The binder covers a surface of a bacterial endonuclease made up of a run of strand, the adjoining helices and loops, and the N-terminus. It is an antibody Fv, and its heavy and light chains both reach this surface. The structures and binding effects described here are all computed, and none is measured.

Target sequence: MYFVYVIKSIKYLSRYIGSTDNVDKRVNEHNNGKCRYTKGRMPWTLIYKEEFNNRSEAMKRDKFLKSGQGRKYLDDKLK

Starting design: VH: EVQLVQSGAEVKKPGASVKVSCKASGYTFTPGLMHWVRQAPGQGLEWMGRISLRSGGANYAQKFQGRVTMTRDTSISTAYMELSRLRSDDTAVYYCARETFAYWGQGTLVTVSS VL: QSVLTQPPSVSEAPRQRVTISCSGSSSNIGDNSVHWYQQLPGKAPKLLIYYNNKRPAGVSDRFSGSKSGTSASLAISGLQSEDEADYYCAAYDKSLDAWVFGGGTKLTVL

A model of the two together, with the target as the first chain:
């Protein structure tokens, strides 16, 4: 399986959207400063996850969630 | 809100097949997986498989491989689970579930008896 | 036998605290989040805890979850008679490419 996840910065309240086959491991990597785009706003907490059969389906959803319509969806879902 | 409404109870003889439907409703078209889980009387929850609502690609628990078929019709927001060559130990309540089992259908009792 | 192991039953007096354990392996709980479900008699399961320790809206803060290594725990404080239910843990198992549930724990409030 593959996943799309959303993490939220506890201190800065910003969100980051990614995809992975192991969400818990990936979130730990973000919180260990291993990812350029997220290290400046640690610590992060997982707030949302969607599951998919494969990477291709997850990546399509990742792209959508990063769009204006996808951000509106997340704003409504995660209030 | 997401709601999952399943087809009604069924009584089947051994060797027959059953097809349970699960209709989703709500304001959000979310691509993702529909899961099927069953529960025999007095027993625990047993995962049967999942289907991608976008692609129709399905993955089944090993126990059900060869007897279960999961399909969907996106035009009516409905998923289906068909179990063939029914045996008496297939008597159970069958559930559909979405979003990592955050939303559950009401369940469909399938009774298999001679 | 369930892939995830739970005690078959637990009981405790009202207003007390109880814990329900869920034991798995490196291919499931060790690598993946644990979710907990409450099932009242005659009802469909209801999500209680997701992503190890998070509560959905509408779930009392009397319910909490934790995970350590290949085991997880659900804690219920301030027990009330309406907490009498079956409780299930669940996780994705990478080696099986399947979701696995615990065998369930019946909670009795004395």

Binder residues carry the prefix H: or L:, and unprefixed residues belong to the target. Numbering is sequential along each chain and follows no antibody scheme. The starting design serves as the first working design.

## Round 1

Entry for L:S33Y, in CDR-L1. Predicted verdict: a greatly impaired binder. L:Ser33 hydrogen-bonds to Asp24 on a target helix, while the tyrosine variant cannot be placed reliably on the target. Tyrosine retains a hydroxyl but holds it at the end of a large ring, which probably does not fit here. Serine stays.

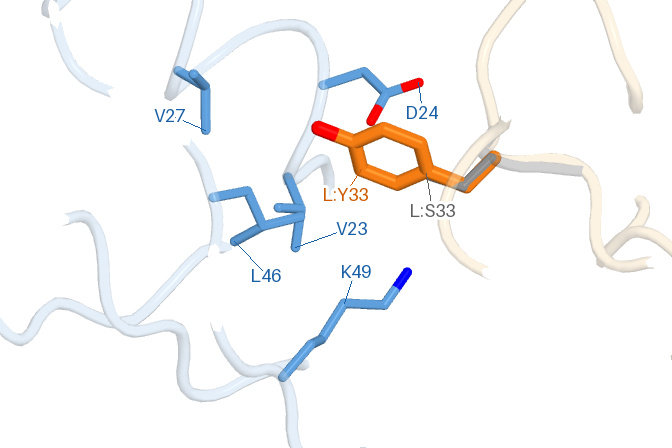
L:S33Y laid onto the earlier pose near Asp24, Leu46 and Lys49, with the old side chain gray, the new one orange and target residues blue. The close-ups each come from a single predicted structure, whose polar contacts are dashed; the text follows the consensus of the predictions, so the two can differ.

## Round 2

Checked in silico, H:G57Q in CDR-H2 with L:S33R looks like a major downgrade. H:Gly57 bonds to Asn53 through its backbone, and L:Ser33 bonds to Asp24. The variant has no dependable binding pose. Arginine could in principle pair with Asp24, but both mutations add considerable bulk, and either may be responsible. Neither is kept.

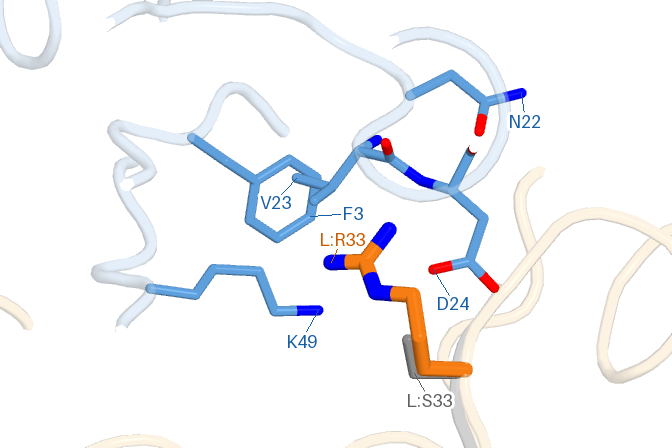
L:S33R overlaid on the earlier pose, near Val23, Asp24 and Lys49.

## Round 3

L:Y92W, in CDR-L3, is predicted to bind far worse than the working design. L:Tyr92 lies against Met1 and hydrogen-bonds to its backbone. With tryptophan, the placement of the binder becomes uncertain. The wider ring lacks the hydroxyl, suggesting that aromatic character alone is not enough at the target's N-terminus. Tyrosine remains.

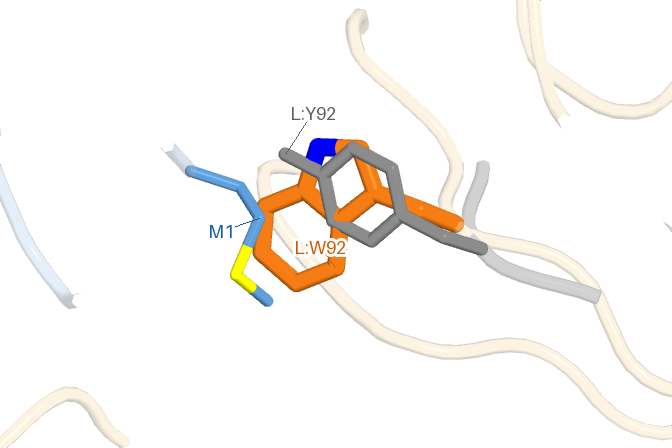
L:Y92W beside Met1.

## Round 4

Relative to the working design, H:R50I in CDR-H2 makes the modelled interaction much weaker. H:Arg50 rests against Met1 and hydrogen-bonds to Asn53. Isoleucine is shorter and has no polar tip, so it plausibly cannot serve both partners, though no reliable complex emerges to show this. The mutation is dropped.

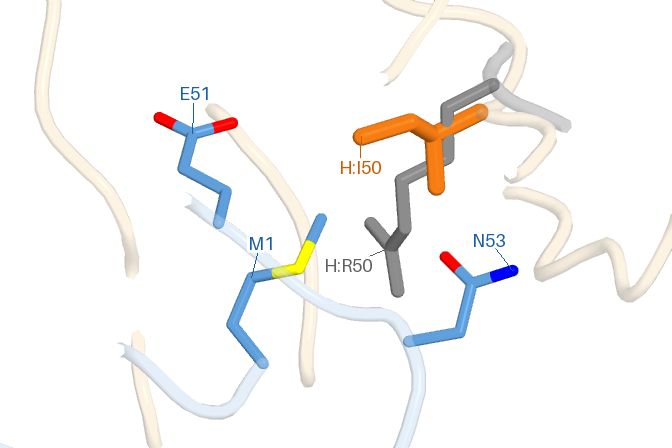
H:R50I with Met1, Glu51 and Asn53.

## Round 5

For the variant with H:S52G in CDR-H2 and L:S33D, predicted binding is far poorer. Both serines hydrogen-bond to acidic residues, H:Ser52 to Glu57 and L:Ser33 to Asp24. Glycine removes one hydroxyl, and aspartate replaces the other with a charge that Asp24 would be expected to repel. The pose is unresolved and the effects cannot be separated. Both serines stay.

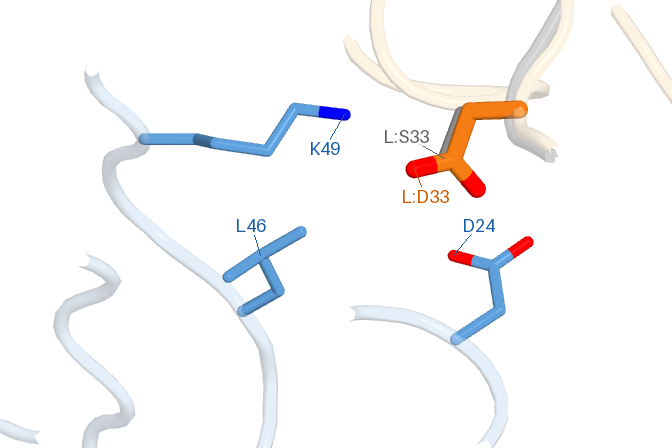
L:S33D laid onto the earlier pose, near Asp24, Leu46 and Lys49.

## Round 6

Entry for H:L33P in CDR-H1 with H:R54L in CDR-H2. Predicted verdict: a greatly improved binder. H:Leu33 contacts Glu51 and Phe52, whereas proline keeps only Glu51. H:Arg54 presses against Lys60, bringing positive charges together, whereas leucine lies against Glu57. Nearby, H:Pro31 gains contact with Phe52, and H:Arg50 and H:Ser52 settle against Asn53.

Relief of charge repulsion and a closer fit of the heavy-chain loops are both plausible causes, and this round cannot divide the credit. The double mutant becomes the working design.

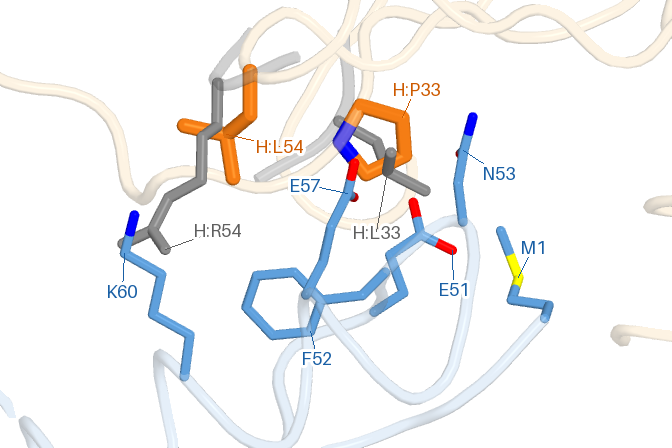
H:L33P and H:R54L with Glu51, Phe52, Asn53, Glu57 and Lys60.

## Round 7

Checked in silico, H:T100Q in CDR-H3 looks like an upgrade. H:Thr100 only grazes Glu51 in the working design. Glutamine lies along Lys49 and Glu51, hydrogen-bonds to the Lys49 backbone, and bonds to Glu51 through its own backbone. A longer, neutral amide seems well suited to reaching the strand's exposed polar groups. The mutation joins the working design.

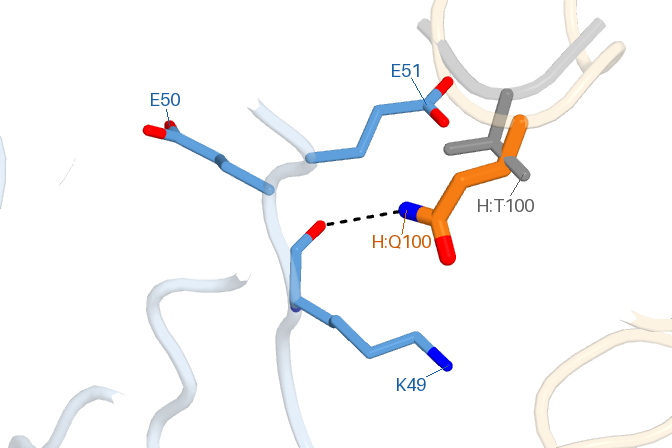
H:T100Q beside Lys49, Glu50 and Glu51.

## Round 8

L:N32D in CDR-L1 with L:Y51F in CDR-L2 is predicted to bind far worse than the working design. L:Asn32 sits loosely beside the stretch from Asp21 to Asp24. L:Tyr51 covers Leu46 through Lys49 and hydrogen-bonds to the Lys49 backbone. The variant adds negative charge near target aspartates and removes the tyrosine hydroxyl. No trustworthy pose results, and either change could be the cause. Both are discarded.

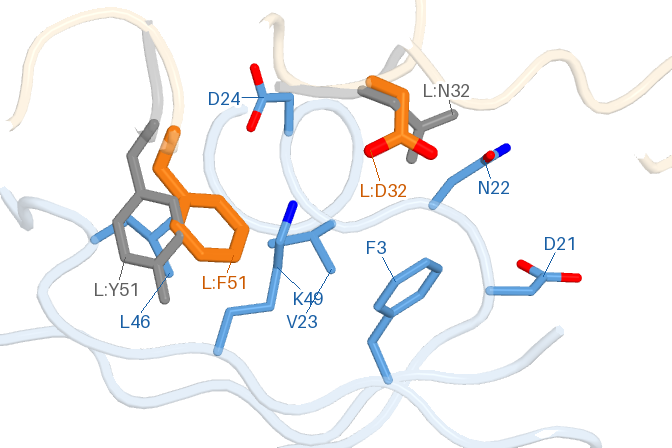
L:Y51F and L:N32D overlaid on the earlier pose, near Asp21, Asp24, Leu46 and Lys49.

## Round 9

Relative to the working design, the reversion H:P33L makes the predicted interaction weaker. Leucine touches Met1 and Phe52 as well as Glu51, which proline already contacts. However, H:Arg50 and H:Ser52 lose their packing against Asn53, and H:Asn59 loses its hydrogen bond to it. Compact proline apparently lets CDR-H2 close around Asn53. This supports a contribution from proline in round 6, and it stays.

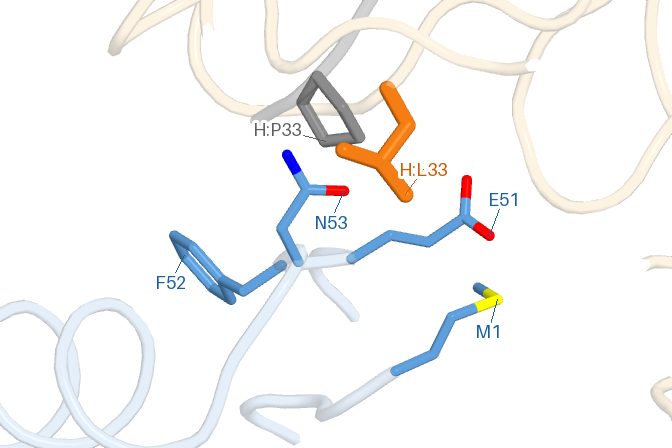
H:P33L with Met1, Glu51, Phe52 and Asn53.

## Round 10

For the variant with H:Q100D and L:D31F in CDR-L1, modelled binding is far poorer. Aspartate at H:100 loses glutamine's hydrogen bonds to the strand and puts a negative charge near Glu51. L:Asp31 lies against Asn22 and Lys25 and makes backbone-to-backbone bonds with Asp24 and Lys25, while phenylalanine only rests against Asp21 and Asn22.

Other light-chain contacts with Lys49, Phe3 and Asp21 vanish, although H:Glu99 gains a salt bridge to Lys77 and L:Lys54 a bond to Thr45. Both mutations plausibly contribute, and neither is kept.

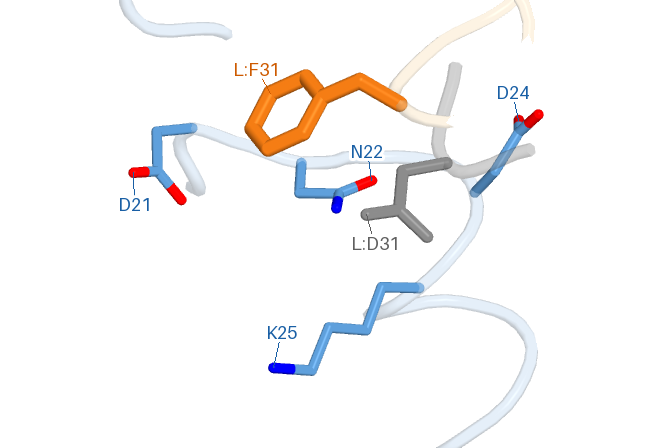
L:D31F with Asp21, Asn22, Asp24 and Lys25.

## Round 11

Entry for H:P31L, in CDR-H1. Predicted verdict: a roughly equivalent binder. Leucine preserves proline's contacts with Phe52 and Arg61 and also reaches Glu50. The site seems to accept either modest nonpolar side chain, with no evident return on the added contact. The working design retains proline.

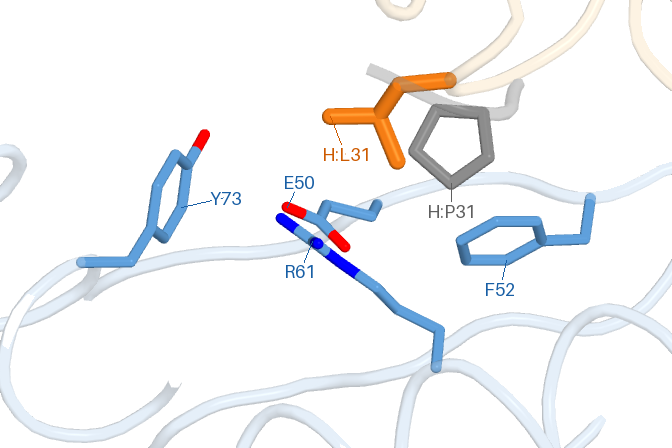
H:P31L among Glu50, Phe52, Arg61 and Tyr73.

## Round 12

Checked in silico, H:P31F with L:S33D looks like a major downgrade. H:Pro31 sits against Phe52 and Arg61, and L:Ser33 now hydrogen-bonds to both Asp24 and Lys49. The variant finds no convincing pose. L:S33D also appears in the large loss of round 5, so repulsion from Asp24 is a reasonable suspicion, but crowding by phenylalanine remains possible. Both mutations are dropped.

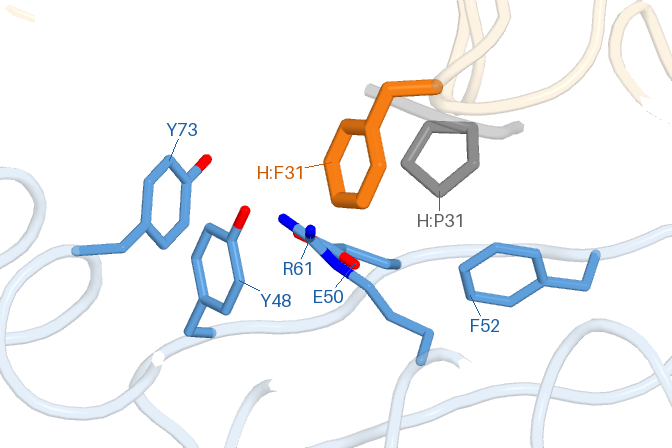
H:P31F laid onto the earlier pose, near Glu50, Phe52, Arg61 and Tyr73.

## Round 13

L:N32D alone is predicted to bind far worse than the working design. Although L:Asn32 only brushes Asp21 through Asp24, the aspartate variant cannot be positioned with confidence. Its shape hardly changes, which points to charge repulsion or the loss of the amide's hydrogen-bond donor. This mutation is enough to account for round 8, leaving the effect of L:Y51F unknown. Asparagine stays.

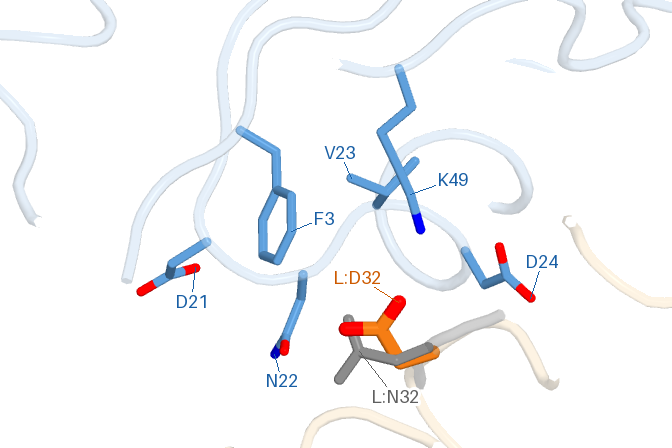
L:N32D overlaid on the earlier pose, near Asp21, Asn22, Val23 and Asp24.

## Round 14

Relative to the working design, L:D31F alone makes the computed interaction weaker. The backbone bonds to Asp24 and Lys25 again give way to contact with Asp21 and Asn22. L:Tyr92 leaves Phe3, and L:Lys94 loses its salt bridge to Asp21. Gains at Lys77, Thr45 and Glu51 do not appear to compensate.

The ring probably shifts CDR-L1 away from the helix. The loss is smaller than in round 10, implying an additional cost there from H:Q100D. L:Asp31 is retained.

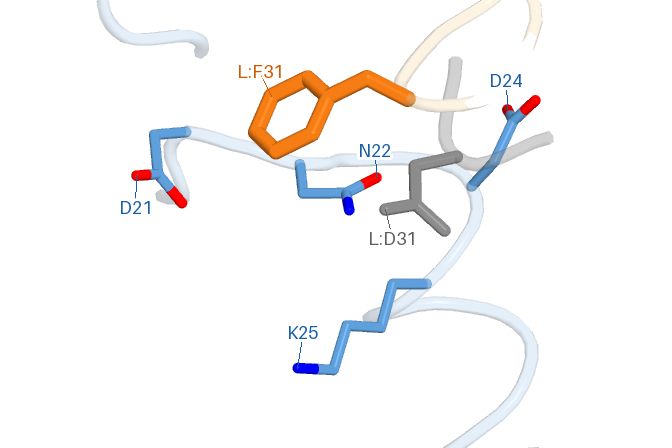
L:D31F beside Asp21, Asn22, Asp24 and Lys25.

## Round 15

For the variant with H:S55G in CDR-H2 and L:S33T, predicted binding is better. H:Ser55 hydrogen-bonds to Glu57, which glycine scarcely reaches. Threonine at L:33 keeps the bond to Lys49 but not the one to Asp24. Meanwhile, H:Leu54 gains contact with Phe52.

The lost bonds do not explain an improvement. Glycine may let the loop bring leucine closer, and threonine remains small and neutral, but neither is tested alone. Both enter the working design.

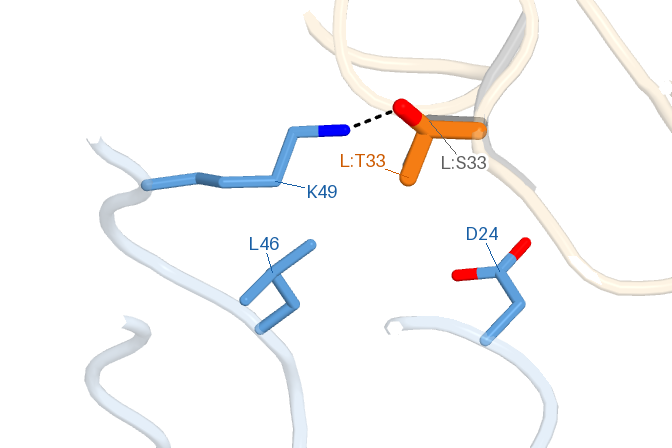
L:S33T with Asp24, Leu46 and Lys49.

## Round 16

Entry for L:Y51W. Predicted verdict: an impaired binder. Tryptophan covers Leu46 through Lys49 as tyrosine does, but loses the hydrogen bond to the Lys49 backbone. L:Asp31 and L:Asn32 also lose contact with Asn22, while H:Arg50 gains a bond to the Asn53 backbone. The missing hydroxyl and the larger ring may both matter. Tyrosine is kept.

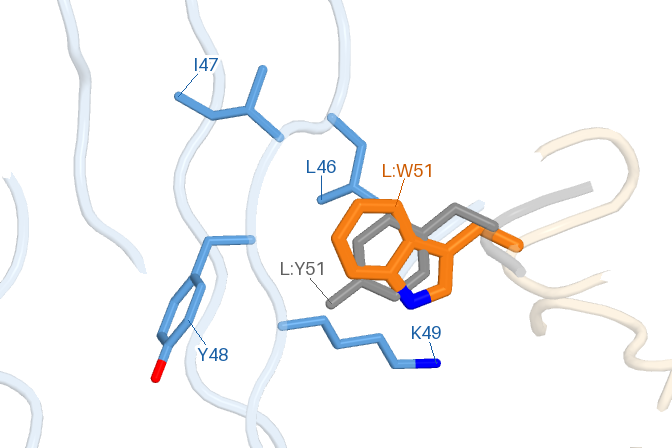
L:Y51W along Leu46, Ile47, Tyr48 and Lys49.

## Round 17

Checked in silico, H:E99I in CDR-H3 looks like a downgrade. Glutamate and isoleucine each make only marginal contact with Glu51, and H:Pro33 gains contact with Met1. These contacts do not explain the loss. Glutamate may support the loop's shape or a long-range attraction to Lys77, its salt-bridge partner in some earlier models. It stays.

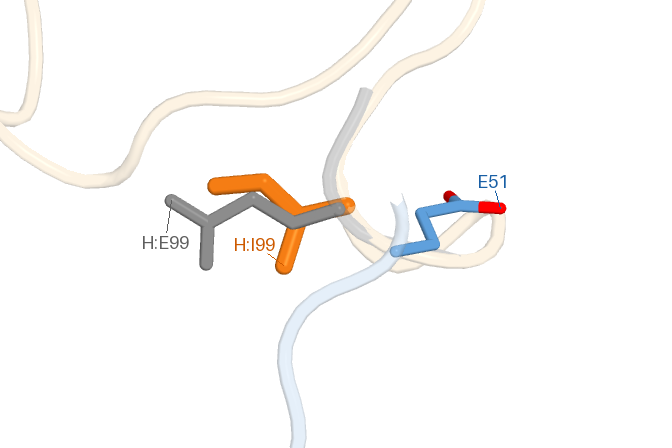
H:E99I near Glu51.

## Round 18

H:R50V with L:W99G in CDR-L3 is predicted to bind far worse than the working design. H:Arg50 spans Met1 and Asn53, hydrogen-bonding to the latter, and L:Trp99 hydrogen-bonds to Glu51. Both replacements remove bulk and a side-chain donor, and no credible pose remains. The result agrees with H:R50I in round 4, but the cost of losing tryptophan is not isolated. Neither mutation is kept.

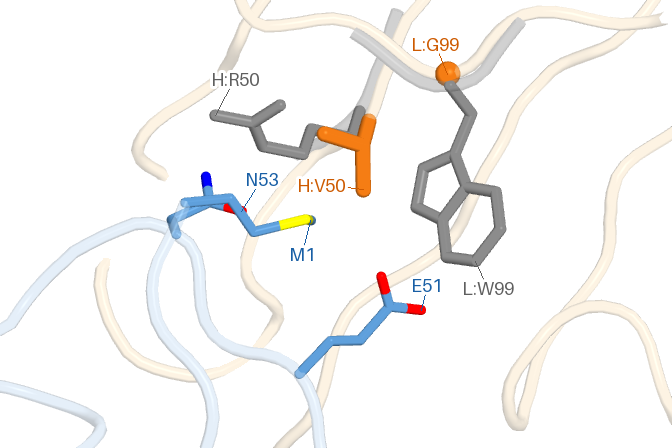
H:R50V and L:W99G laid onto the earlier pose, near Met1, Glu51 and Asn53.

## The final design

The best design overall comes from round 15 and carries H:L33P, H:R54L, H:S55G, H:T100Q and L:S33T. It is predicted to bind far better than the starting design, with a confidently modelled interface.

Final design: VH: EVQLVQSGAEVKKPGASVKVSCKASGYTFTPGPMHWVRQAPGQGLEWMGRISLLGGGANYAQKFQGRVTMTRDTSISTAYMELSRLRSDDTAVYYCAREQFAYWGQGTLVTVSS VL: QSVLTQPPSVSEAPRQRVTISCSGSSSNIGDNTVHWYQQLPGKAPKLLIYYNNKRPAGVSDRFSGSKSGTSASLAISGLQSEDEADYYCAAYDKSLDAWVFGGGTKLTVL

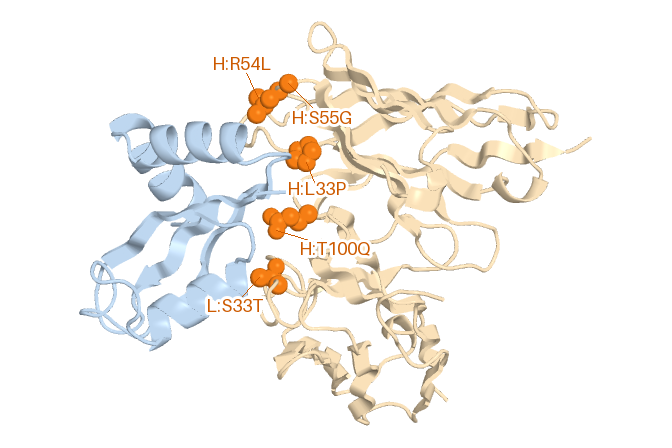
The whole final complex, with the target pale blue, the binder pale orange and side chains that differ from the start as orange spheres.

## What the target wants

Along the strand, the predictions favor side chains that combine close packing with hydrogen bonding. L:Tyr51 and H:Gln100 both engage the Lys49 backbone, and H:His35 and L:Trp99 bond to Glu51. Around Met1 and Asn53, they favor tyrosine at L:92, long polar arginine at H:50 and compact proline at H:33. Proline or leucine serves at H:31. Leucine at H:54 and glycine at H:55 belong to favored pairs, without individual proof.

Near Asp21 and Asp24, the predictions favor L:Asp31 with its backbone bonds, a neutral amide at L:32 and a small hydroxyl side chain at L:33. L:Lys67 and L:Lys94 supply complementary charges.

They disfavor aromatic bulk at L:31 and L:33, tryptophan at L:51 or L:92, and isoleucine at H:50 or H:99. Like charges are also best avoided: the evidence is clearest for aspartate at L:32, and suggestive for aspartate at L:33 or H:100 and arginine beside Lys60.